# An antibody Fv against a bacterial IraD/Gp25-like protein

## The starting design

The starting design was an antibody Fv modeled against a bacterial IraD/Gp25-like domain-containing protein.

Target sequence: MVAEDESIRQAILLLISTVPGERVMRPSYGCLLHRLIFSPNDDTTAGLAIHYVRQALERWEPRIDILKIDAGRNETDPGRLDVSLAYRVRATLRTDELIIPVRLTDEVPA

Starting design: VH: QVQLQESGPGLVKPSQTLSLTCSFSGFSLSTPFLAVGWIRQPSGKGLEWLAHINWRGKEQYNPSLKSRLTISKDTSKNQVSLKITSVTAADTAVYFCARRVIIIQTFDSWGQGTLVTVSS VL: DIQMTQSTSSLSASVGDRVTITCRASQSIESLLNWYQQKPGKAVKLLIYWAYLLHSGVPSRFSGSGSGTDYTLTISSLQQEDFATYFCQQSHRAPFTFGQGTKLEIK

Predicted structure:
């Protein structure tokens, strides 16, 4: 994995895991996934998760092309929504895929 | 700058209740998706998660110890407390408090730990 | 409970060596695996989360890999300050469980 690709992968995950307002110098930086807490794990919530991830990436990660964003309920954890992101790094033309685990509940099941 | 500091009694007699306090700064438990928890390490042994309490006040306990544990928070004082009842020599350990960041599912900041010895 | 096993309890290496530490889960943990560094008398440090992502401030000589049940931590060029004990920890299911630790000794 080239250093730029790894740097971009880590920047995507930082962006998606940041709540807007957490960064004093960039208060709009982040992703609105936190708004989905306690939502039912259904297709509407999945659509909102896709929307929030796309919105954050389009605003804050110009080094990629988004190839696909999908979301679905985790097979064994009903409180977990998995967002899959496929993207291409513009500078290297390499592609990558990430799974972003989104907690919809305030605890991890046993 | 996130910082956590444990305080505890140092020495506790068997059958008594062990009380620990975590004081923290640089964040608040009013912030969504944060929790503070306790992990212990007996001498020469591995780490054992005990409990945590999240920003909503929801508690989660290690089931092997649940009947003896009580975790609580005081959000306005930036403090989290743990009580362990009916202690034995097996409860001798270094006790750490740590911040759990639920979105990335990790313990990202830890205190230095405090040694508690259970001895008659 | 998910058992985390670090089969090597202690290993010795020299400054400049590449070191690999392994961790195995008793069932798939879907890359929800963290690595921590512990030095005596100091706060435990998070190194890597989600199996491969470096935590802020962690030197790039540290890397993580693996999936499913088998995970590794690699230090590409060992430094004197890397003398420590390394723990893996799964966050897939409560209770959150740790490996027994691997003590890295530097000659």

All structures and binding effects described here were computed, and none has been tested experimentally. Numbering is sequential along each chain and follows no antibody scheme. Binder residues carry VH or VL, and unprefixed residues belong to the target.

CDR-L2 lay against the target's N-terminal helix at Arg9, Gln10 and Leu13, while VL Leu32 and VL Trp50 met Pro101 on a strand. VH Phe33 and VH Trp55 covered a patch formed by His34, Ile37 and Phe38. The acidic C-terminal tail, Asp106 to Ala110, contacted both CDR-H2 and CDR-L3.

## The C-terminal tail and the N-terminal helix

The first trial, VH I102T, was predicted to weaken binding. The isoleucine had no stable contact with the target, and the threonine variant could not be placed reliably, so the contacts did not explain the result.

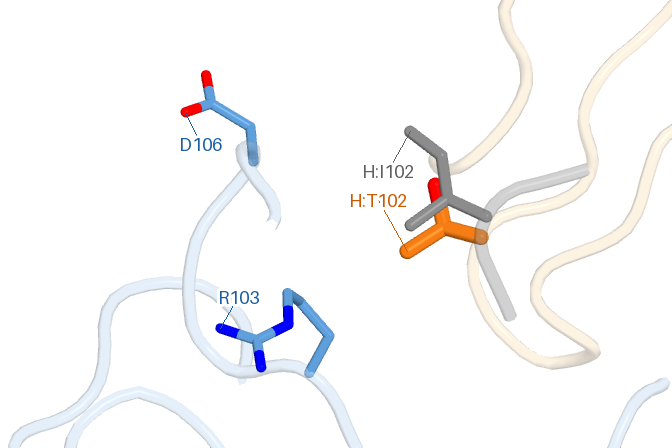
VH I102T near Arg103 and Asp106, with the old side chain gray, the new one orange and target residues blue. These views use one predicted model apiece and draw its polar contacts as dashes; only those that persist from model to model count as bonds in the text.

VH Q60K, also made on the starting design, was computed to be strongly unfavorable. The glutamine had rested against Glu107 and hydrogen-bonded to the backbone of Val108. Lysine might seem suited to an acidic tail, but it may not reproduce an amide's hydrogen-bond geometry. That explanation remained tentative because the variant's pose was uncertain.

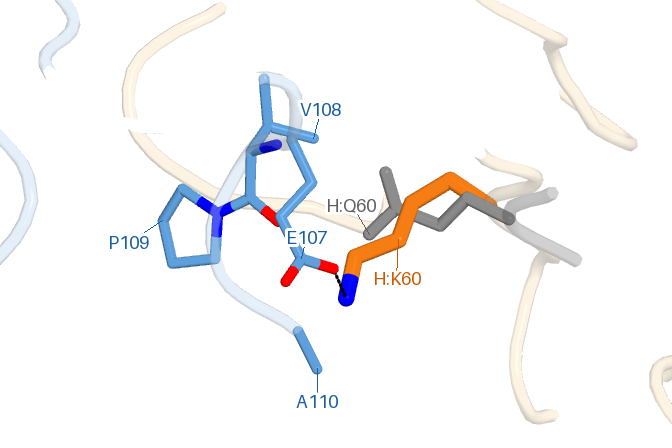
VH Q60K beside Glu107, Val108, Pro109 and Ala110.

VL Y52L was expected to enhance affinity greatly and became the best design so far. Tyrosine had touched Arg9 and hydrogen-bonded to it. Leucine instead packed against Leu13 and made a backbone hydrogen bond with Gln10, suggesting that a smaller aliphatic side chain settled better onto the helix.

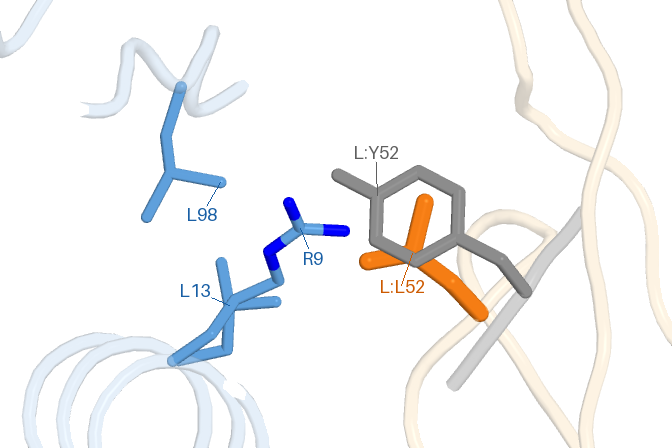
VL Y52L with Arg9, Leu13 and Leu98.

On that background, VH N54D was predicted to weaken binding sharply. Asparagine had hydrogen-bonded to Asp106, whereas aspartate put a second negative charge beside it, probably replacing attraction with repulsion. The hydrogen bond from VH Gln60 to Val108 also disappeared, as did the contacts of VL Glu30 with Asn74 and Arg80.

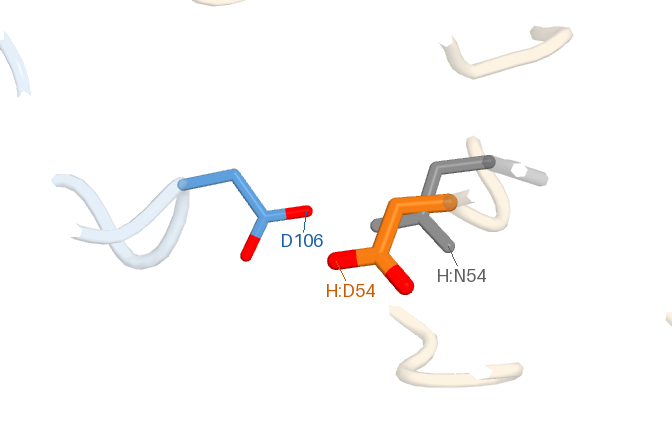
VH N54D next to Asp106.

With VL R93F, the expected affinity fell substantially. Arginine had hydrogen-bonded to Thr76 while lying along Pro109 and Ala110. Phenylalanine kept only the Pro109 contact, and VL Leu32 came away from Pro101. The site appeared to suit a long, flexible side chain with a polar tip.

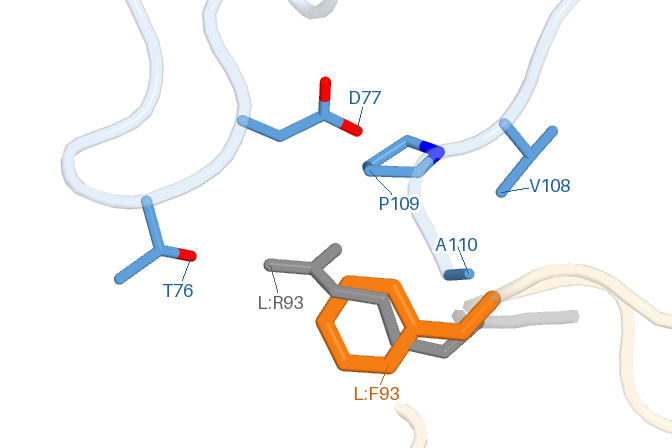
VL R93F among Thr76, Asp77, Val108, Pro109 and Ala110.

## The VL loops at Leu13 and Val108

VL L53P was computed to be favorable and was carried forward with VL Y52L. Proline kept leucine's contact with Leu13 but gave up Gln10. Across the interface, VH Ile102 reached Asp106, and VH Ile103 gained packing with Ile37 and a backbone-to-backbone hydrogen bond with Arg103. Proline's constrained backbone may have seated the Fv better, outweighing the loss of the VH Arg56 salt bridge to Asp106 and of some VL Glu30 contacts.

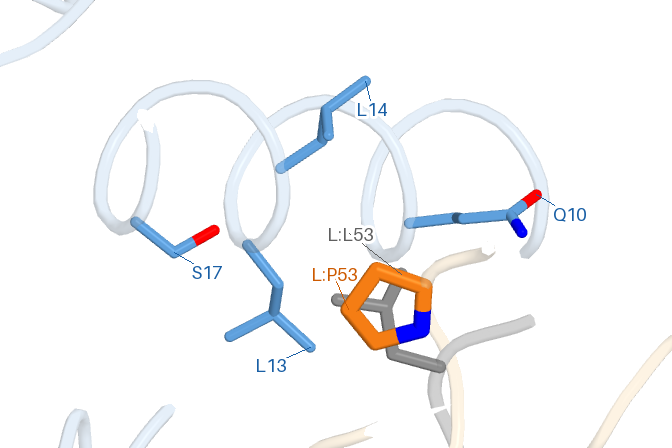
VL L53P with Gln10, Leu13, Leu14 and Ser17.

A large loss of affinity was predicted for VL F96W. Both rings contacted Val108, but with tryptophan VH Gln60 lost its hydrogen bond to that residue's backbone, and VL Glu30 came near the similarly charged Asp82. The larger ring may have nudged the tail out of position.

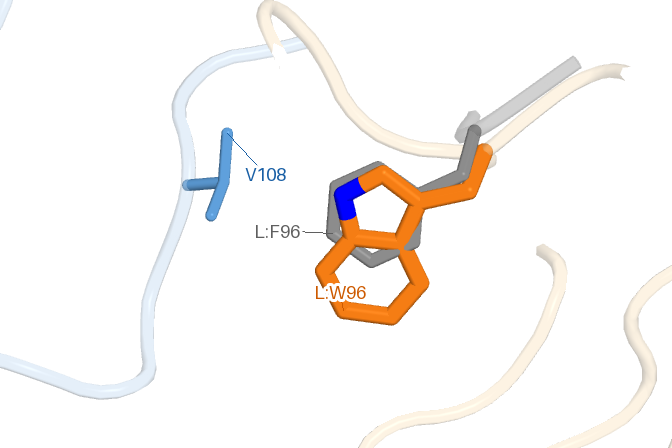
VL F96W against Val108.

VL P53I was computed to be highly unfavorable. Isoleucine still touched Leu13, yet the CDR-H3 contacts that had arrived with proline vanished. VL Glu30 approached Asp82, and a new salt bridge from VL Arg93 to Asp77 evidently did not compensate. This suggested that proline contributed through loop shape more than through hydrophobic contact.

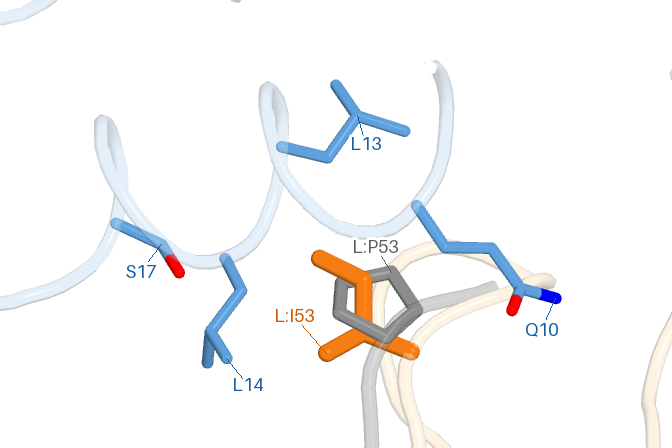
VL P53I with Gln10, Leu13, Leu14 and Ser17.

At the same position, VL P53Y was expected to reduce affinity greatly. Tyrosine reached beyond Leu13 to Arg9 and Leu98, and the Fv shifted on the target. CDR-H1 gained contacts with Glu22 and His34, but VH Trp55 left Phe38, VH Ile102 left Asp106 and VH Ile103 left His34. The extra local packing seemed to come at the expense of the fit elsewhere.

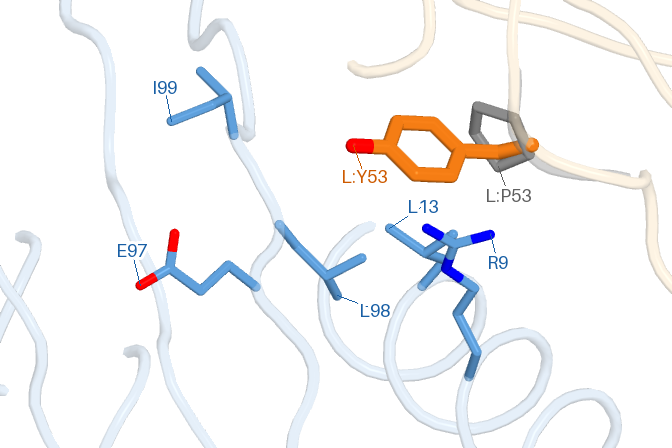
VL P53Y near Arg9, Leu13 and Leu98, with the old binder laid onto the new pose.

## The His34 patch and the Pro101 strand

VH P32F left predicted binding about the same and was not kept. Proline had only grazed Ile37 and Phe38, while phenylalanine packed against His34 and Ile37, and VH Ile103 gained Leu33. There was apparently room for a ring, though no clear benefit from filling it.

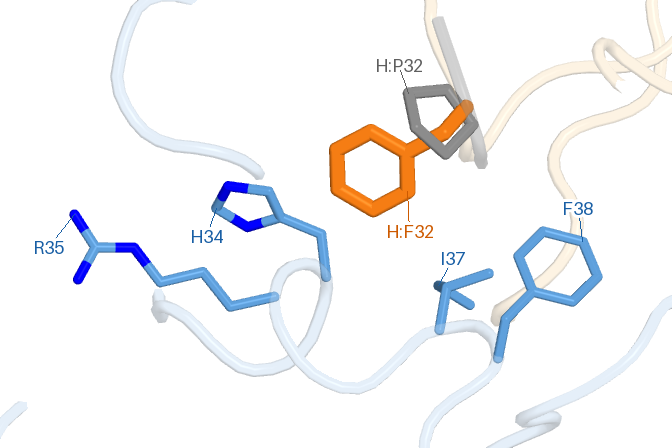
VH P32F beside His34, Arg35, Ile37 and Phe38.

VL L32Q was predicted to weaken binding. Leucine had rested on Pro101, but glutamine only brushed it and Arg80, consistent with a polar amide being a poorer partner for the nonpolar proline ring. CDR-H2 gained contacts with Asp106, while CDR-H3 lost those it had acquired with VL Pro53.

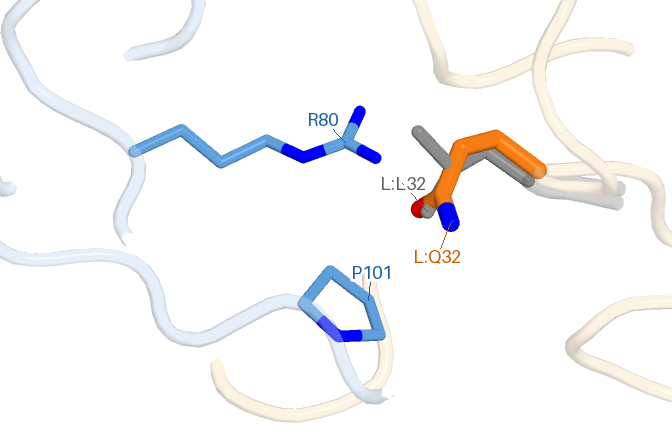
VL L32Q with Arg80 and Pro101.

The substitution VH Q105Y was computed to be roughly neutral and was set aside. Tyrosine preserved glutamine's packing and hydrogen bond with Arg103 and also reached Pro101 and Val108. CDR-H2 engaged Asp106 more fully, but VH Ile103 lost its contacts with His34, Ile37 and Arg103, so gains and losses may have canceled.

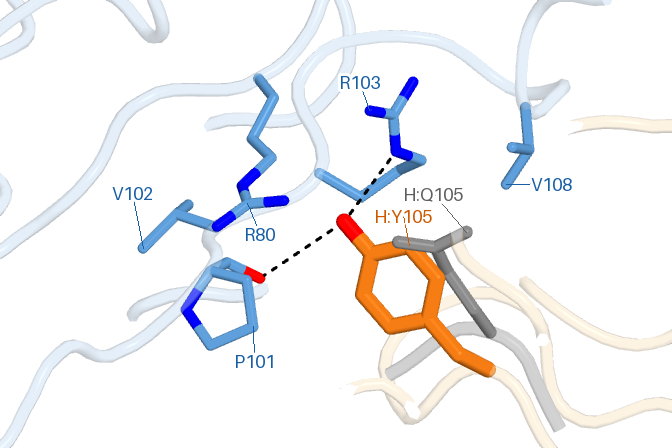
VH Q105Y near Pro101, Arg103 and Val108.

VH F33E was predicted to strengthen binding and joined the two VL substitutions in the best design so far. Phenylalanine had contacted Val19, His34 and Ile37, of which glutamate kept only Ile37, without forming a salt bridge. VH Pro32 and VH Ile102 now packed against Phe38, while VH Arg56 left it and VH Ile103 left Ile37. Removing the ring may have let the loops repack around Phe38, but the trial did not separate size from charge.

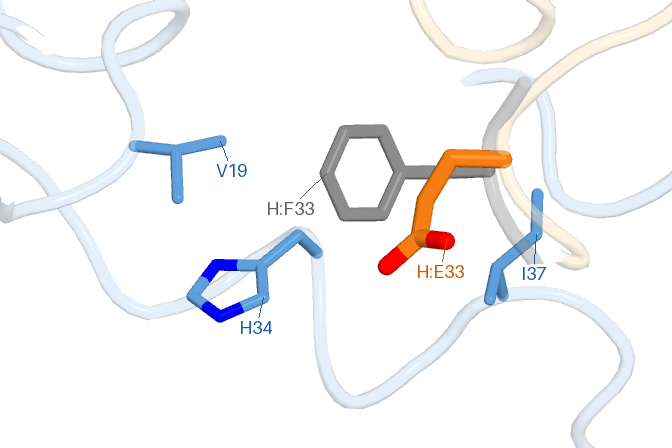
VH F33E with Val19, His34 and Ile37.

## The VH loops at Arg103 and Asp106

Against this design, VH I103S made little difference to expected affinity and was not adopted. Isoleucine had touched His34 and shared a backbone hydrogen bond with Arg103, whereas serine only skimmed Pro101 and Arg103. VH Ile102 also lost Ile37 and Phe38, and VH Gln105 lost its hydrogen bond to Arg103. The contacts did not explain why these losses were tolerated.

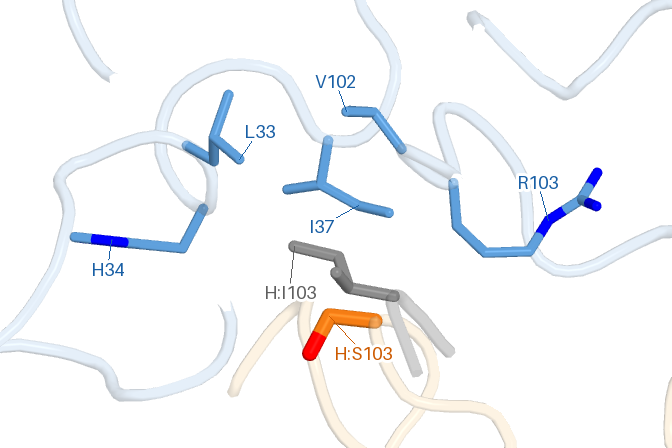
VH I103S among Leu33, His34, Ile37, Val102 and Arg103.

For VH I103V, computed binding was essentially unchanged, and isoleucine stayed. Valine lost the His34 contact but kept the backbone hydrogen bond with Arg103. Together with the serine result, this suggested that side-chain size mattered little here.

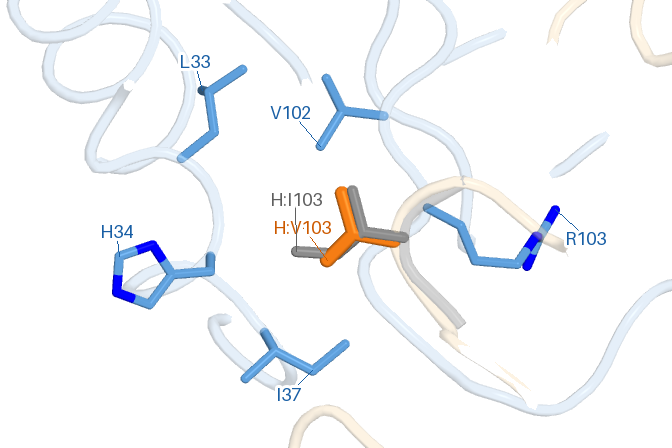
VH I103V among Leu33, His34, Ile37, Val102 and Arg103.

VH N54S was predicted to have no appreciable effect on binding and was not retained. Like asparagine, serine touched Asp106 and hydrogen-bonded to it. Nearby packing rearranged, with VH Arg56 replacing VH Ile102 on Phe38. Set beside the aspartate result, this pointed to a preference for an uncharged hydrogen-bond donor.

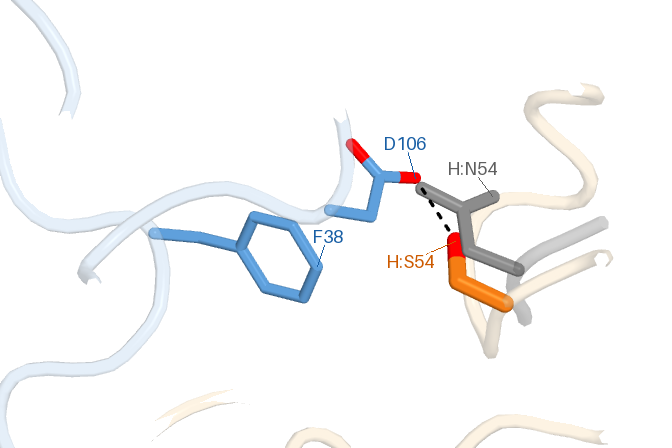
VH N54S with Phe38 and Asp106.

## The whole interface

The best design overall combined VH F33E with VL Y52L/L53P. It was predicted to bind far more strongly than the start, and its interface was modeled with confidence.

Final design: VH: QVQLQESGPGLVKPSQTLSLTCSFSGFSLSTPELAVGWIRQPSGKGLEWLAHINWRGKEQYNPSLKSRLTISKDTSKNQVSLKITSVTAADTAVYFCARRVIIIQTFDSWGQGTLVTVSS VL: DIQMTQSTSSLSASVGDRVTITCRASQSIESLLNWYQQKPGKAVKLLIYWALPLHSGVPSRFSGSGSGTDYTLTISSLQQEDFATYFCQQSHRAPFTFGQGTKLEIK

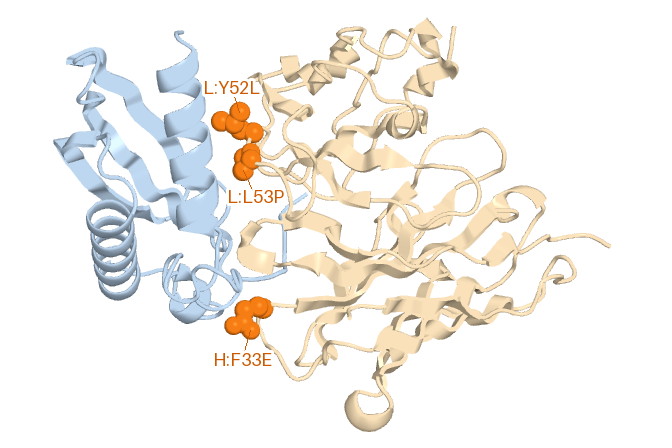
The final complex, with the target pale blue, the binder pale orange and the side chains that differ from the start as orange spheres.

## What this target wants from a binder

At the N-terminal helix, the predictions favored VL Leu52 and VL Pro53 against Leu13, alongside VL Trp50, which was never varied. Tyrosine was strongly disfavored at VL positions 52 and 53, as was isoleucine at the latter. On the strand, Pro101 was better served by nonpolar VL Leu32 than by glutamine.

Along the tail, the predictions favored specific hydrogen bonds and a close fit: asparagine or serine at VH position 54 for Asp106, VH Gln60 for the Val108 backbone, VL Phe96 against Val108, and VL Arg93 spanning Thr76 and the tail's end. They argued against an acid facing Asp106, lysine at VH position 60, a larger ring at VL position 96 and phenylalanine at VL position 93.

Near Ile37 and Phe38, the models preferred glutamate to phenylalanine at VH position 33, while VH positions 32, 103 and 105 tolerated the substitutions tried. No substitution that introduced or enlarged an aromatic ring improved predicted binding, even when it added contacts.